# Designing a nanobody against MAC-inhibitory protein

The target is MAC-inhibitory protein from Otophysi: MKSLFSLLLILLTIHSVNTLKCYICSSKTTNDECNLNSEECQAPFDACMTTVAKLGAVKGIVKTCSNSKVCTGAASVASMDNNGNGVQISCCTSRLCNTSGAASIKAQRWLMLLPLILLSLLIRQHT

The starting nanobody, numbered sequentially like the target, is: DVQLQASGGGSVQAGGSLRLSCVASQNISSMYIGGWYRQVPGSQRERVALIVGDFTLSAGSVEGRFTISRDNAKNSIYLQMNNLKPEDSAVYYCRAADSGSYWGQGTQVTVSS

This is the structural model for those sequences.
């Protein structure tokens, strides 16, 4: 009796977790506008994608369900210059994970320096 | 190795139109990211239009005169240029990306006043 109820509970949770949900917007100028709507992704979409594009004063943000292979490929070739012109694509695979409109591994230079700072502090302790 | 072939350049009077084409020399999957760039001698290469999936964006300097499009069945990206001005004269380059990044050879556009 209790094991059947536990199996039903597990099956129900598996169904809820198996559907990916993403923020969806077709073209907005701000990230907050891009986070107003969301949808459950239809097969075969298994990733959430955010695209940020800028050409001078003109900017657009798009969020959608995507295929993870397509998204990762596009993200690897997308580029932004130092003025923020170009395209940046971010991919993620958990529910509603595409909240950021400017997320970039390259934009977090401060976090990349953290291991070096910790290493230099450790060296100072031993000298 | 994948090559992009840009074509459709030429000489045209001000106010005229040209359509540039950029075709992959081998099959590439979708050309998910596409773009058109232009360069005048002595200047940096400038982005004039982008396409990412179904999303398109044109630079303010071309003010809706230029429209980028993609035809995945033909492995092609296009730039429709309308109401051309002498300042649009440049060498135009295309770029496409899906899992690699590819550049086309330039095509000259010359707009006479």

All structures and binding effects described here are computed predictions, with none measured by experiment.

1. What happens when the binder's Tyr32 in CDR1 changes to Leu and Val52 in CDR2 to Ile? Result: Predicted affinity falls, and the starting design stays. Tyr32 had rested against target Met49, Val70 and Ala74, and Val52 against target Thr51 and Val87. The variant cannot be placed reliably on the target. Both replacements are hydrophobic, so shape may be the difficulty, but neither can be singled out.

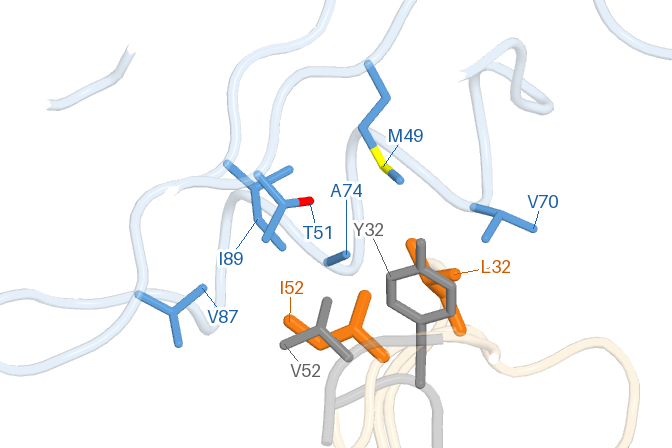
Tyr32 to Leu and Val52 to Ile near target Met49, Thr51, Val70 and Val87, with old side chains gray, new ones orange and target residues blue. Only one of the repeated predictions is pictured each time, with dashes for its possible hydrogen bonds; the discussion ignores those that don't recur across predictions.

2. How does the binder fare with Asp98 to Asn and Gly100 to Ser, both in CDR3? Result: The pair is predicted to be beneficial and gives the best design so far. Asp98 only grazed target Val77, whereas Asn98 also brushes Gly73 and Ala74, and Ser100 newly skims Val77. Binder Tyr32 gains a hydrogen bond to target Thr51, though some packing is lost elsewhere. Removing a charge beside this nonpolar helix face may help.

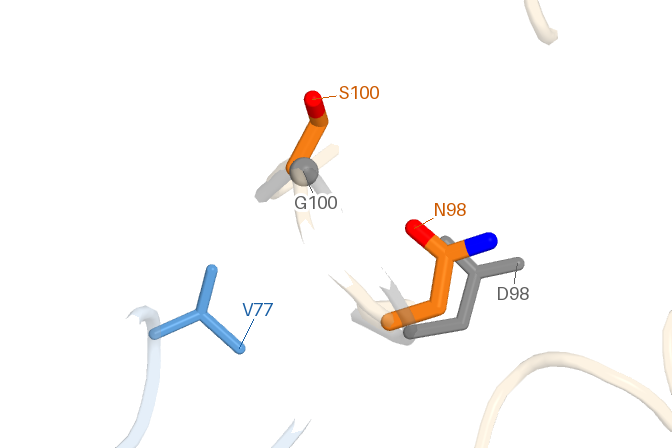
Asp98 to Asn and Gly100 to Ser beside target Val77.

3. What follows from changing Val52 to Phe and Leu57 to Glu in CDR2? Result: Predicted affinity falls sharply, and both changes are dropped. Leu57 had lain along target Ala53, Lys54, Leu55 and Val58, and Val52 against Thr51 and Val87. No dependable binding arrangement remains. Despite the nearby lysine, a carboxylate may be costly to bury in this largely hydrophobic patch, and the bulkier Phe52 could add to the trouble.

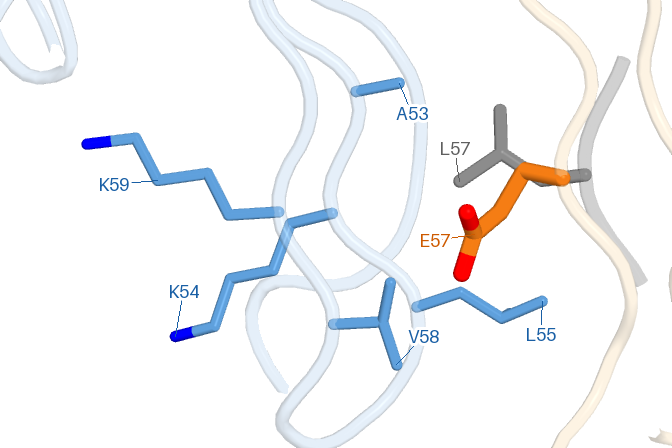
Leu57 to Glu with target Ala53, Lys54, Leu55, Val58 and Lys59.

4. What is the effect of Phe55 to Leu in CDR2 together with Ala97 to Leu in CDR3? Result: Predicted affinity rises, so both are carried forward. Binder Leu55 keeps the ring's contacts with target Ser27, Gly60 and Val62 but gives up Ala53. Leu97 reaches past target Val77 to Ala78, plausibly covering more of the nonpolar helix. Binder Val52 picks up target Val62, while Tyr32 loses some packing and its hydrogen bond to Thr51.

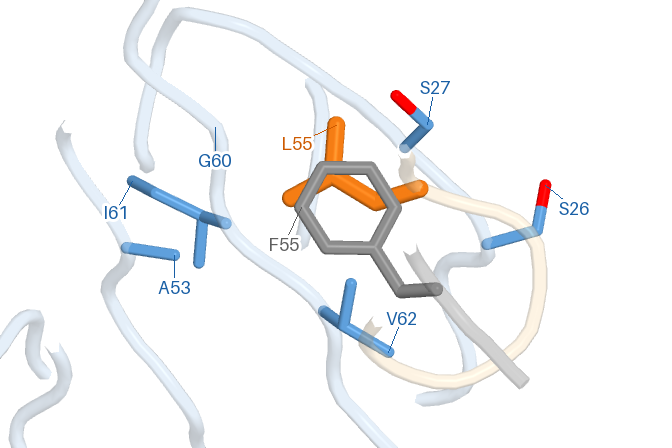
Phe55 to Leu among target Ser27, Ala53, Gly60 and Val62.

5. How does CDR3 respond to Ser100 to Met and Ser101 to Arg? Result: These changes are predicted to be strongly deleterious and are discarded. Ser101 had sat against target Val77, with Ser100 just touching it, but neither longer replacement holds a lasting contact. The binder's framework residue Arg47 also loses its salt bridge to target Asp81, its hydrogen bond to the Asn85 backbone and its contact with Gly86. The disturbance appears to spread beyond the loop.

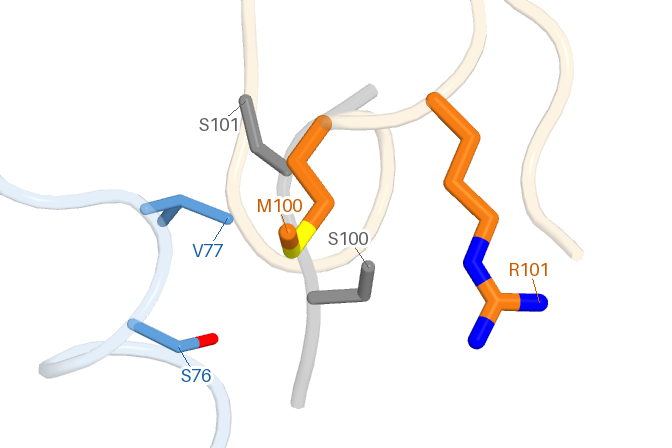
Ser101 to Arg and Ser100 to Met near target Ser76 and Val77, with the old binder laid onto the new pose.

6. What comes of changing Tyr32 to Ser and returning Leu97 to Ala? Result: Predicted affinity falls, leaving the trial 4 design in place. Tyr32 had been leaning on target Met49 and Thr64, while Ser32 merely skims Val70 and Ala74. Ala97 retains target Val77 but cannot reach Ala78. Binder Ile33 now meets both of those helix residues, yet this apparently does not make up for the nonpolar surface removed.

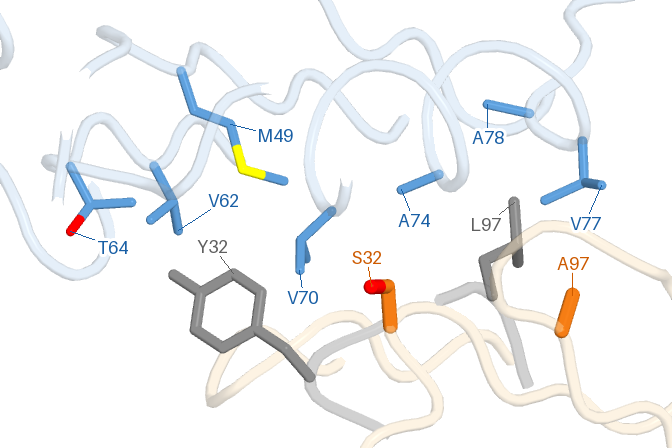
Tyr32 to Ser and Leu97 to Ala with target Met49, Thr64, Val70, Val77 and Ala78.

7. Where do Leu97 to Met and Ser100 to Ala take the design? Result: The combination is predicted to be deleterious and is not kept. Met97 touches target Val77 but lets go of Ala78, and Ala100 grazes Val77 much as serine did. Binder Arg47 loses its salt bridge to target Asp81, and binder Arg95 its hydrogen bond to the Val77 backbone. Branched leucine may fit this helix better than flexible methionine.

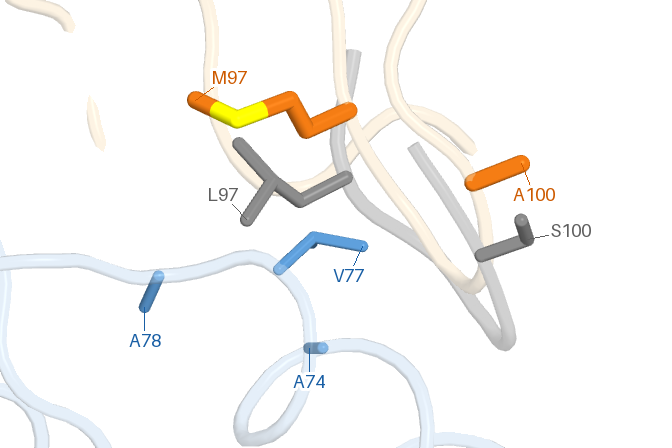
Leu97 to Met and Ser100 to Ala beside target Ala74, Val77 and Ala78.

8. What if Arg95 becomes Asn and Ser99 becomes Asp in CDR3? Result: There is a large fall in predicted affinity, and neither change is retained. Arg95 had donated a hydrogen bond to the backbone of target Val77, and Ser99 had lightly touched Lys69, Val70, Gly73 and Ala74. Neither new residue stays in contact, and the binder shifts position. Asparagine is probably too short to replace arginine, and Asp99 forms no salt bridge with Lys69.

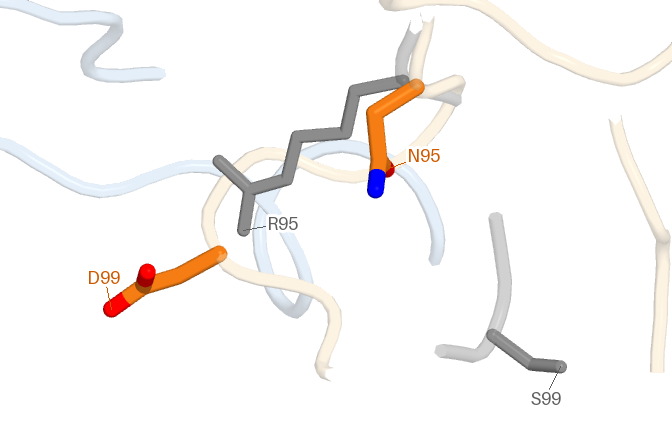
Ser99 to Asp and Arg95 to Asn, with the old binder laid onto the new pose and no target residue close enough to draw.

9. How do Asp54 to Gly, Leu55 to Phe and Ser58 to Thr in CDR2 combine with Ser101 to Arg? Result: Predicted affinity falls steeply, and all four are set aside. The variant has no trustworthy placement. Binder Asp54 and Ser58 had only brushed target Ser26 and Leu55, respectively, while Ser101 had pressed on Val77. Earlier designs accommodated Phe55, so suspicion falls more on a loop loosened by glycine or on Arg101, which also featured in trial 5.

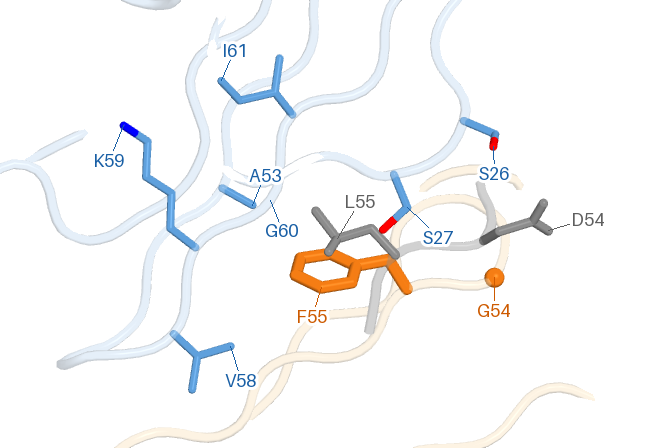
Leu55 to Phe and Asp54 to Gly near target Ser26, Ser27, Ala53 and Gly60.

10. What do Ile33 to Gln in CDR1 and Arg95 to Gln in CDR3 do? Result: They are predicted to be deleterious, so the trial 4 design remains. Gln33 trades isoleucine's contact with target Ile89 for one with Val87 and a hydrogen bond to the Ala74 backbone. Gln95 loses arginine's bond to target Val77, and binder Arg47 releases target Asp81, Asn85 and Gly86. These losses seem to outweigh the gains, even with binder Tyr32 bonding to target Thr51 again.

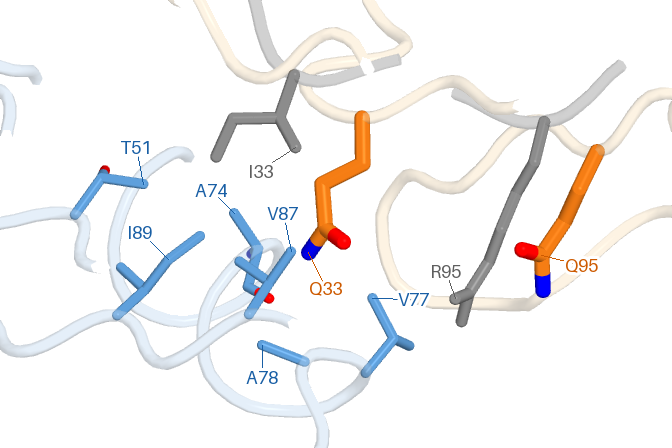
Ile33 to Gln and Arg95 to Gln with target Ala74, Val77, Val87 and Ile89.

11. What happens with Met31 to Phe, Tyr32 to Pro and Ile33 to Val in CDR1, plus Gly53 to Arg in CDR2? Result: Predicted affinity rises, making this the best design so far. Pro32 keeps target Met49 and exchanges Thr64 for Val70, while Val33 moves from target Ile89 to Val87. Arg53, where glycine made no lasting contact, lies against target Val62 and hydrogen-bonds to Thr64. Position 31 stays off the target. Arginine's reach and proline's rigidity could both help, but their contributions cannot be separated.

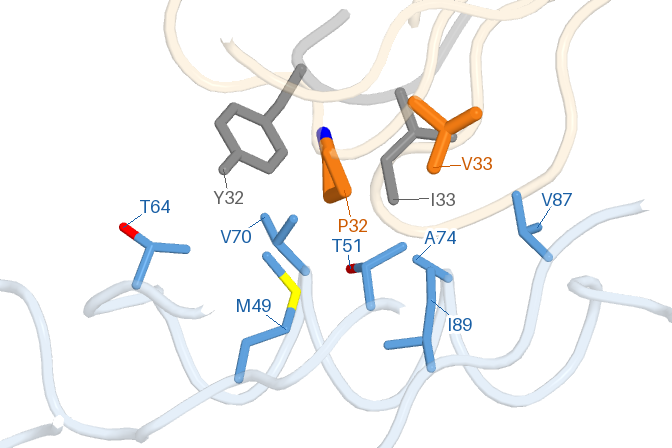
Tyr32 to Pro and Ile33 to Val among target Met49, Thr64, Val70, Val87 and Ile89.

12. How does the binder take Ser30 to Pro, Leu50 to Phe, Leu57 to Ser and Arg95 to Gln? Result: The set is predicted to be highly deleterious and is rejected. No convincing complex emerges. In CDR2, Leu50 had covered target Leu55 and Gly86, and Leu57 the stretch from Ala53 to Leu55 plus Val58. Ser30 and Arg95 were by now only marginal contacts. Enlarging one leucine and shrinking the other may spoil their shared grip on target Leu55.

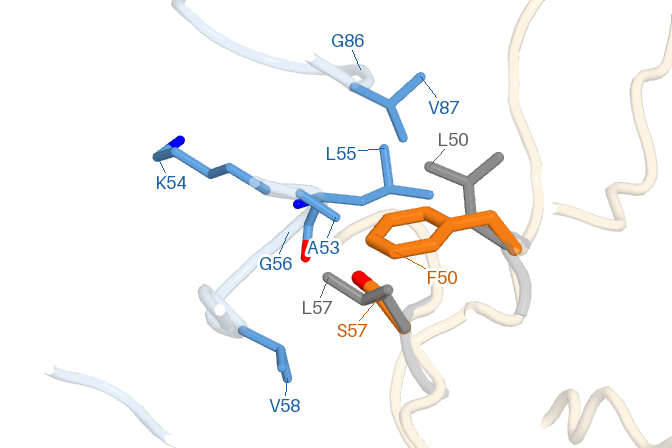
Leu57 to Ser and Leu50 to Phe near target Ala53, Leu55, Val58 and Gly86, with the variant laid onto the earlier design's pose.

13. What about Ser30 to Pro in CDR1 paired with Val52 to Phe? Result: Predicted affinity falls a long way, and the trial 11 design stands. Pro30 loses serine's faint touch on target Val70. Phe52 keeps target Thr51 and Val62 and adds Ala53. However, binder Arg47, Leu50 and Ala59 lose contact with target Asp81, Gly86 and Leu55, respectively. The ring may prop this side of the interface open, though proline could also distort CDR1.

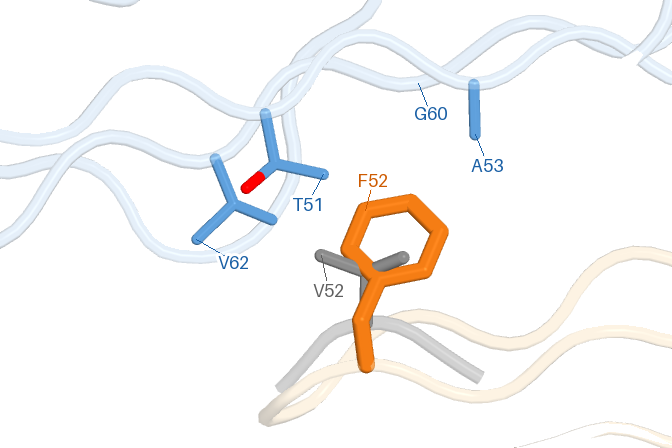
Val52 to Phe against target Thr51, Ala53, Gly60 and Val62.

14. How do Ser99 to Tyr and Ser100 to Tyr play out in CDR3? Result: Predicted affinity falls, and both serines are kept. Tyr99 settles against target Lys69 and Val70, where serine made only light contact along the helix. Tyr100 grazes target Val77 as its predecessor did. The contacts alone do not explain the decline.

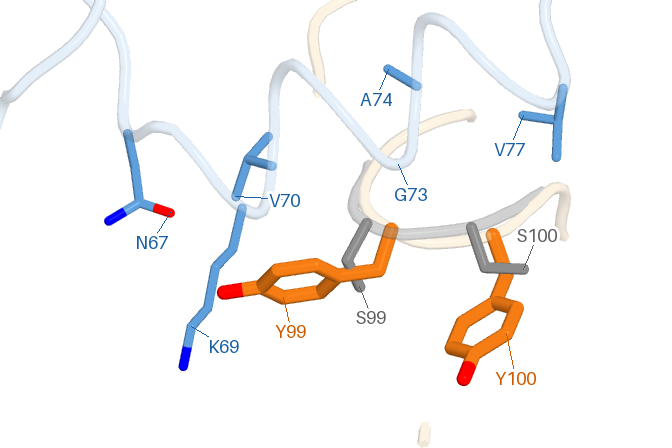
Ser99 to Tyr and Ser100 to Tyr beside target Lys69, Val70, Gly73, Ala74 and Val77.

15. What follows from Leu55 to Ser, Leu57 to Tyr, Leu97 to Tyr and Ser101 to Phe? Result: A severely deleterious effect is predicted, and none is adopted. The binder's position on the target becomes uncertain. Serine removes most of the side chain that met target Ser27, Gly60 and Val62. The new rings may crowd the target strand around Ala53 and the helix at Val77 and Ala78, where smaller residues had fitted.

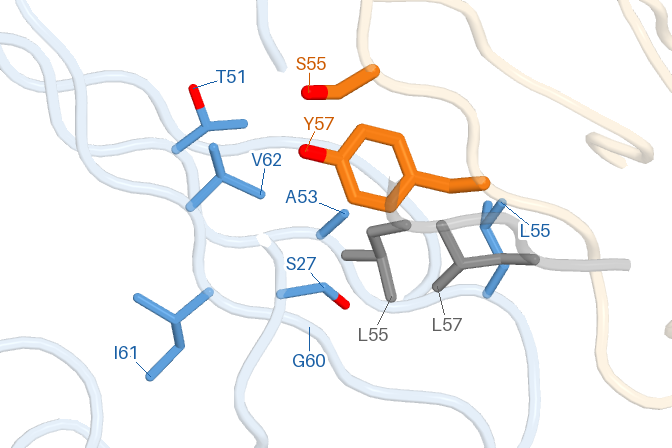
Leu57 to Tyr and Leu55 to Ser with target Ser27, Ala53, Leu55, Gly60 and Val62.

16. What is the outcome of Val33 to Thr, Leu55 to Ile, Ala59 to Gln and Leu97 to Thr? Result: Predicted affinity falls greatly, and the best design so far is unchanged. No reliable docking is found. Binder Val33, Ala59 and Leu97 had met target Val87, Leu55 and Ala78, respectively, so polar groups may be unwelcome at these nonpolar spots. Isoleucine branches closer to the backbone than leucine, which could also upset the fit near target Gly60.

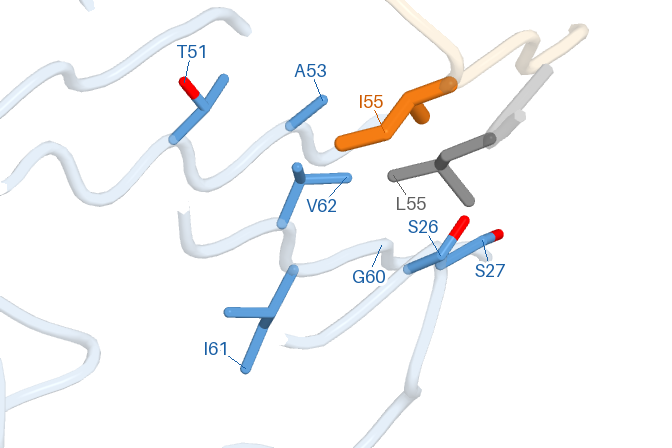
Leu55 to Ile near target Ser27, Ala53, Gly60 and Val62.

The best design overall comes from trial 11 and carries the changes of trials 2, 4 and 11. Its predicted affinity is far above that of the start, and its interface is modelled with confidence.

Its sequence is: DVQLQASGGGSVQAGGSLRLSCVASQNISSFPVGGWYRQVPGSQRERVALIVRDLTLSAGSVEGRFTISRDNAKNSIYLQMNNLKPEDSAVYYCRALNSSSYWGQGTQVTVSS

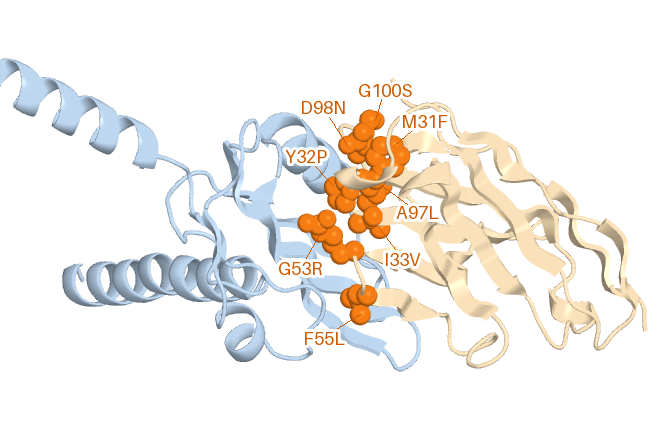
The whole final complex, with the target pale blue, the binder pale orange and side chains that differ from the start as orange spheres.

What does this target want from a binder? Every trial combined changes, so preferences at single positions are inferences. On the target's strands, the predictions favor aliphatic side chains in CDR2. Binder Leu50, Leu57 and Ala59 gather around target Leu55, while binder Val52 and Leu55 meet target Val62. In CDR1, compact Pro32 and Val33 cover target Met49, Val70 and Val87.

Along the target's helix, they favor Leu97 on Ala78, a small Ser101 on Val77 and an uncharged Asn98, which lies against Val70 and forms a backbone hydrogen bond with Ala74. Long arginines supply polar anchors: binder Arg53 bonds to target Thr64, and Arg47 engages Ser79, Asp81 and Asn85.

The predictions argue against larger residues at binder position 52, bulky ones at 99 to 101, and replacing Leu57 or Arg95 with the residues tried. They also disfavor changes that add a local contact while loosening the hold of Arg47.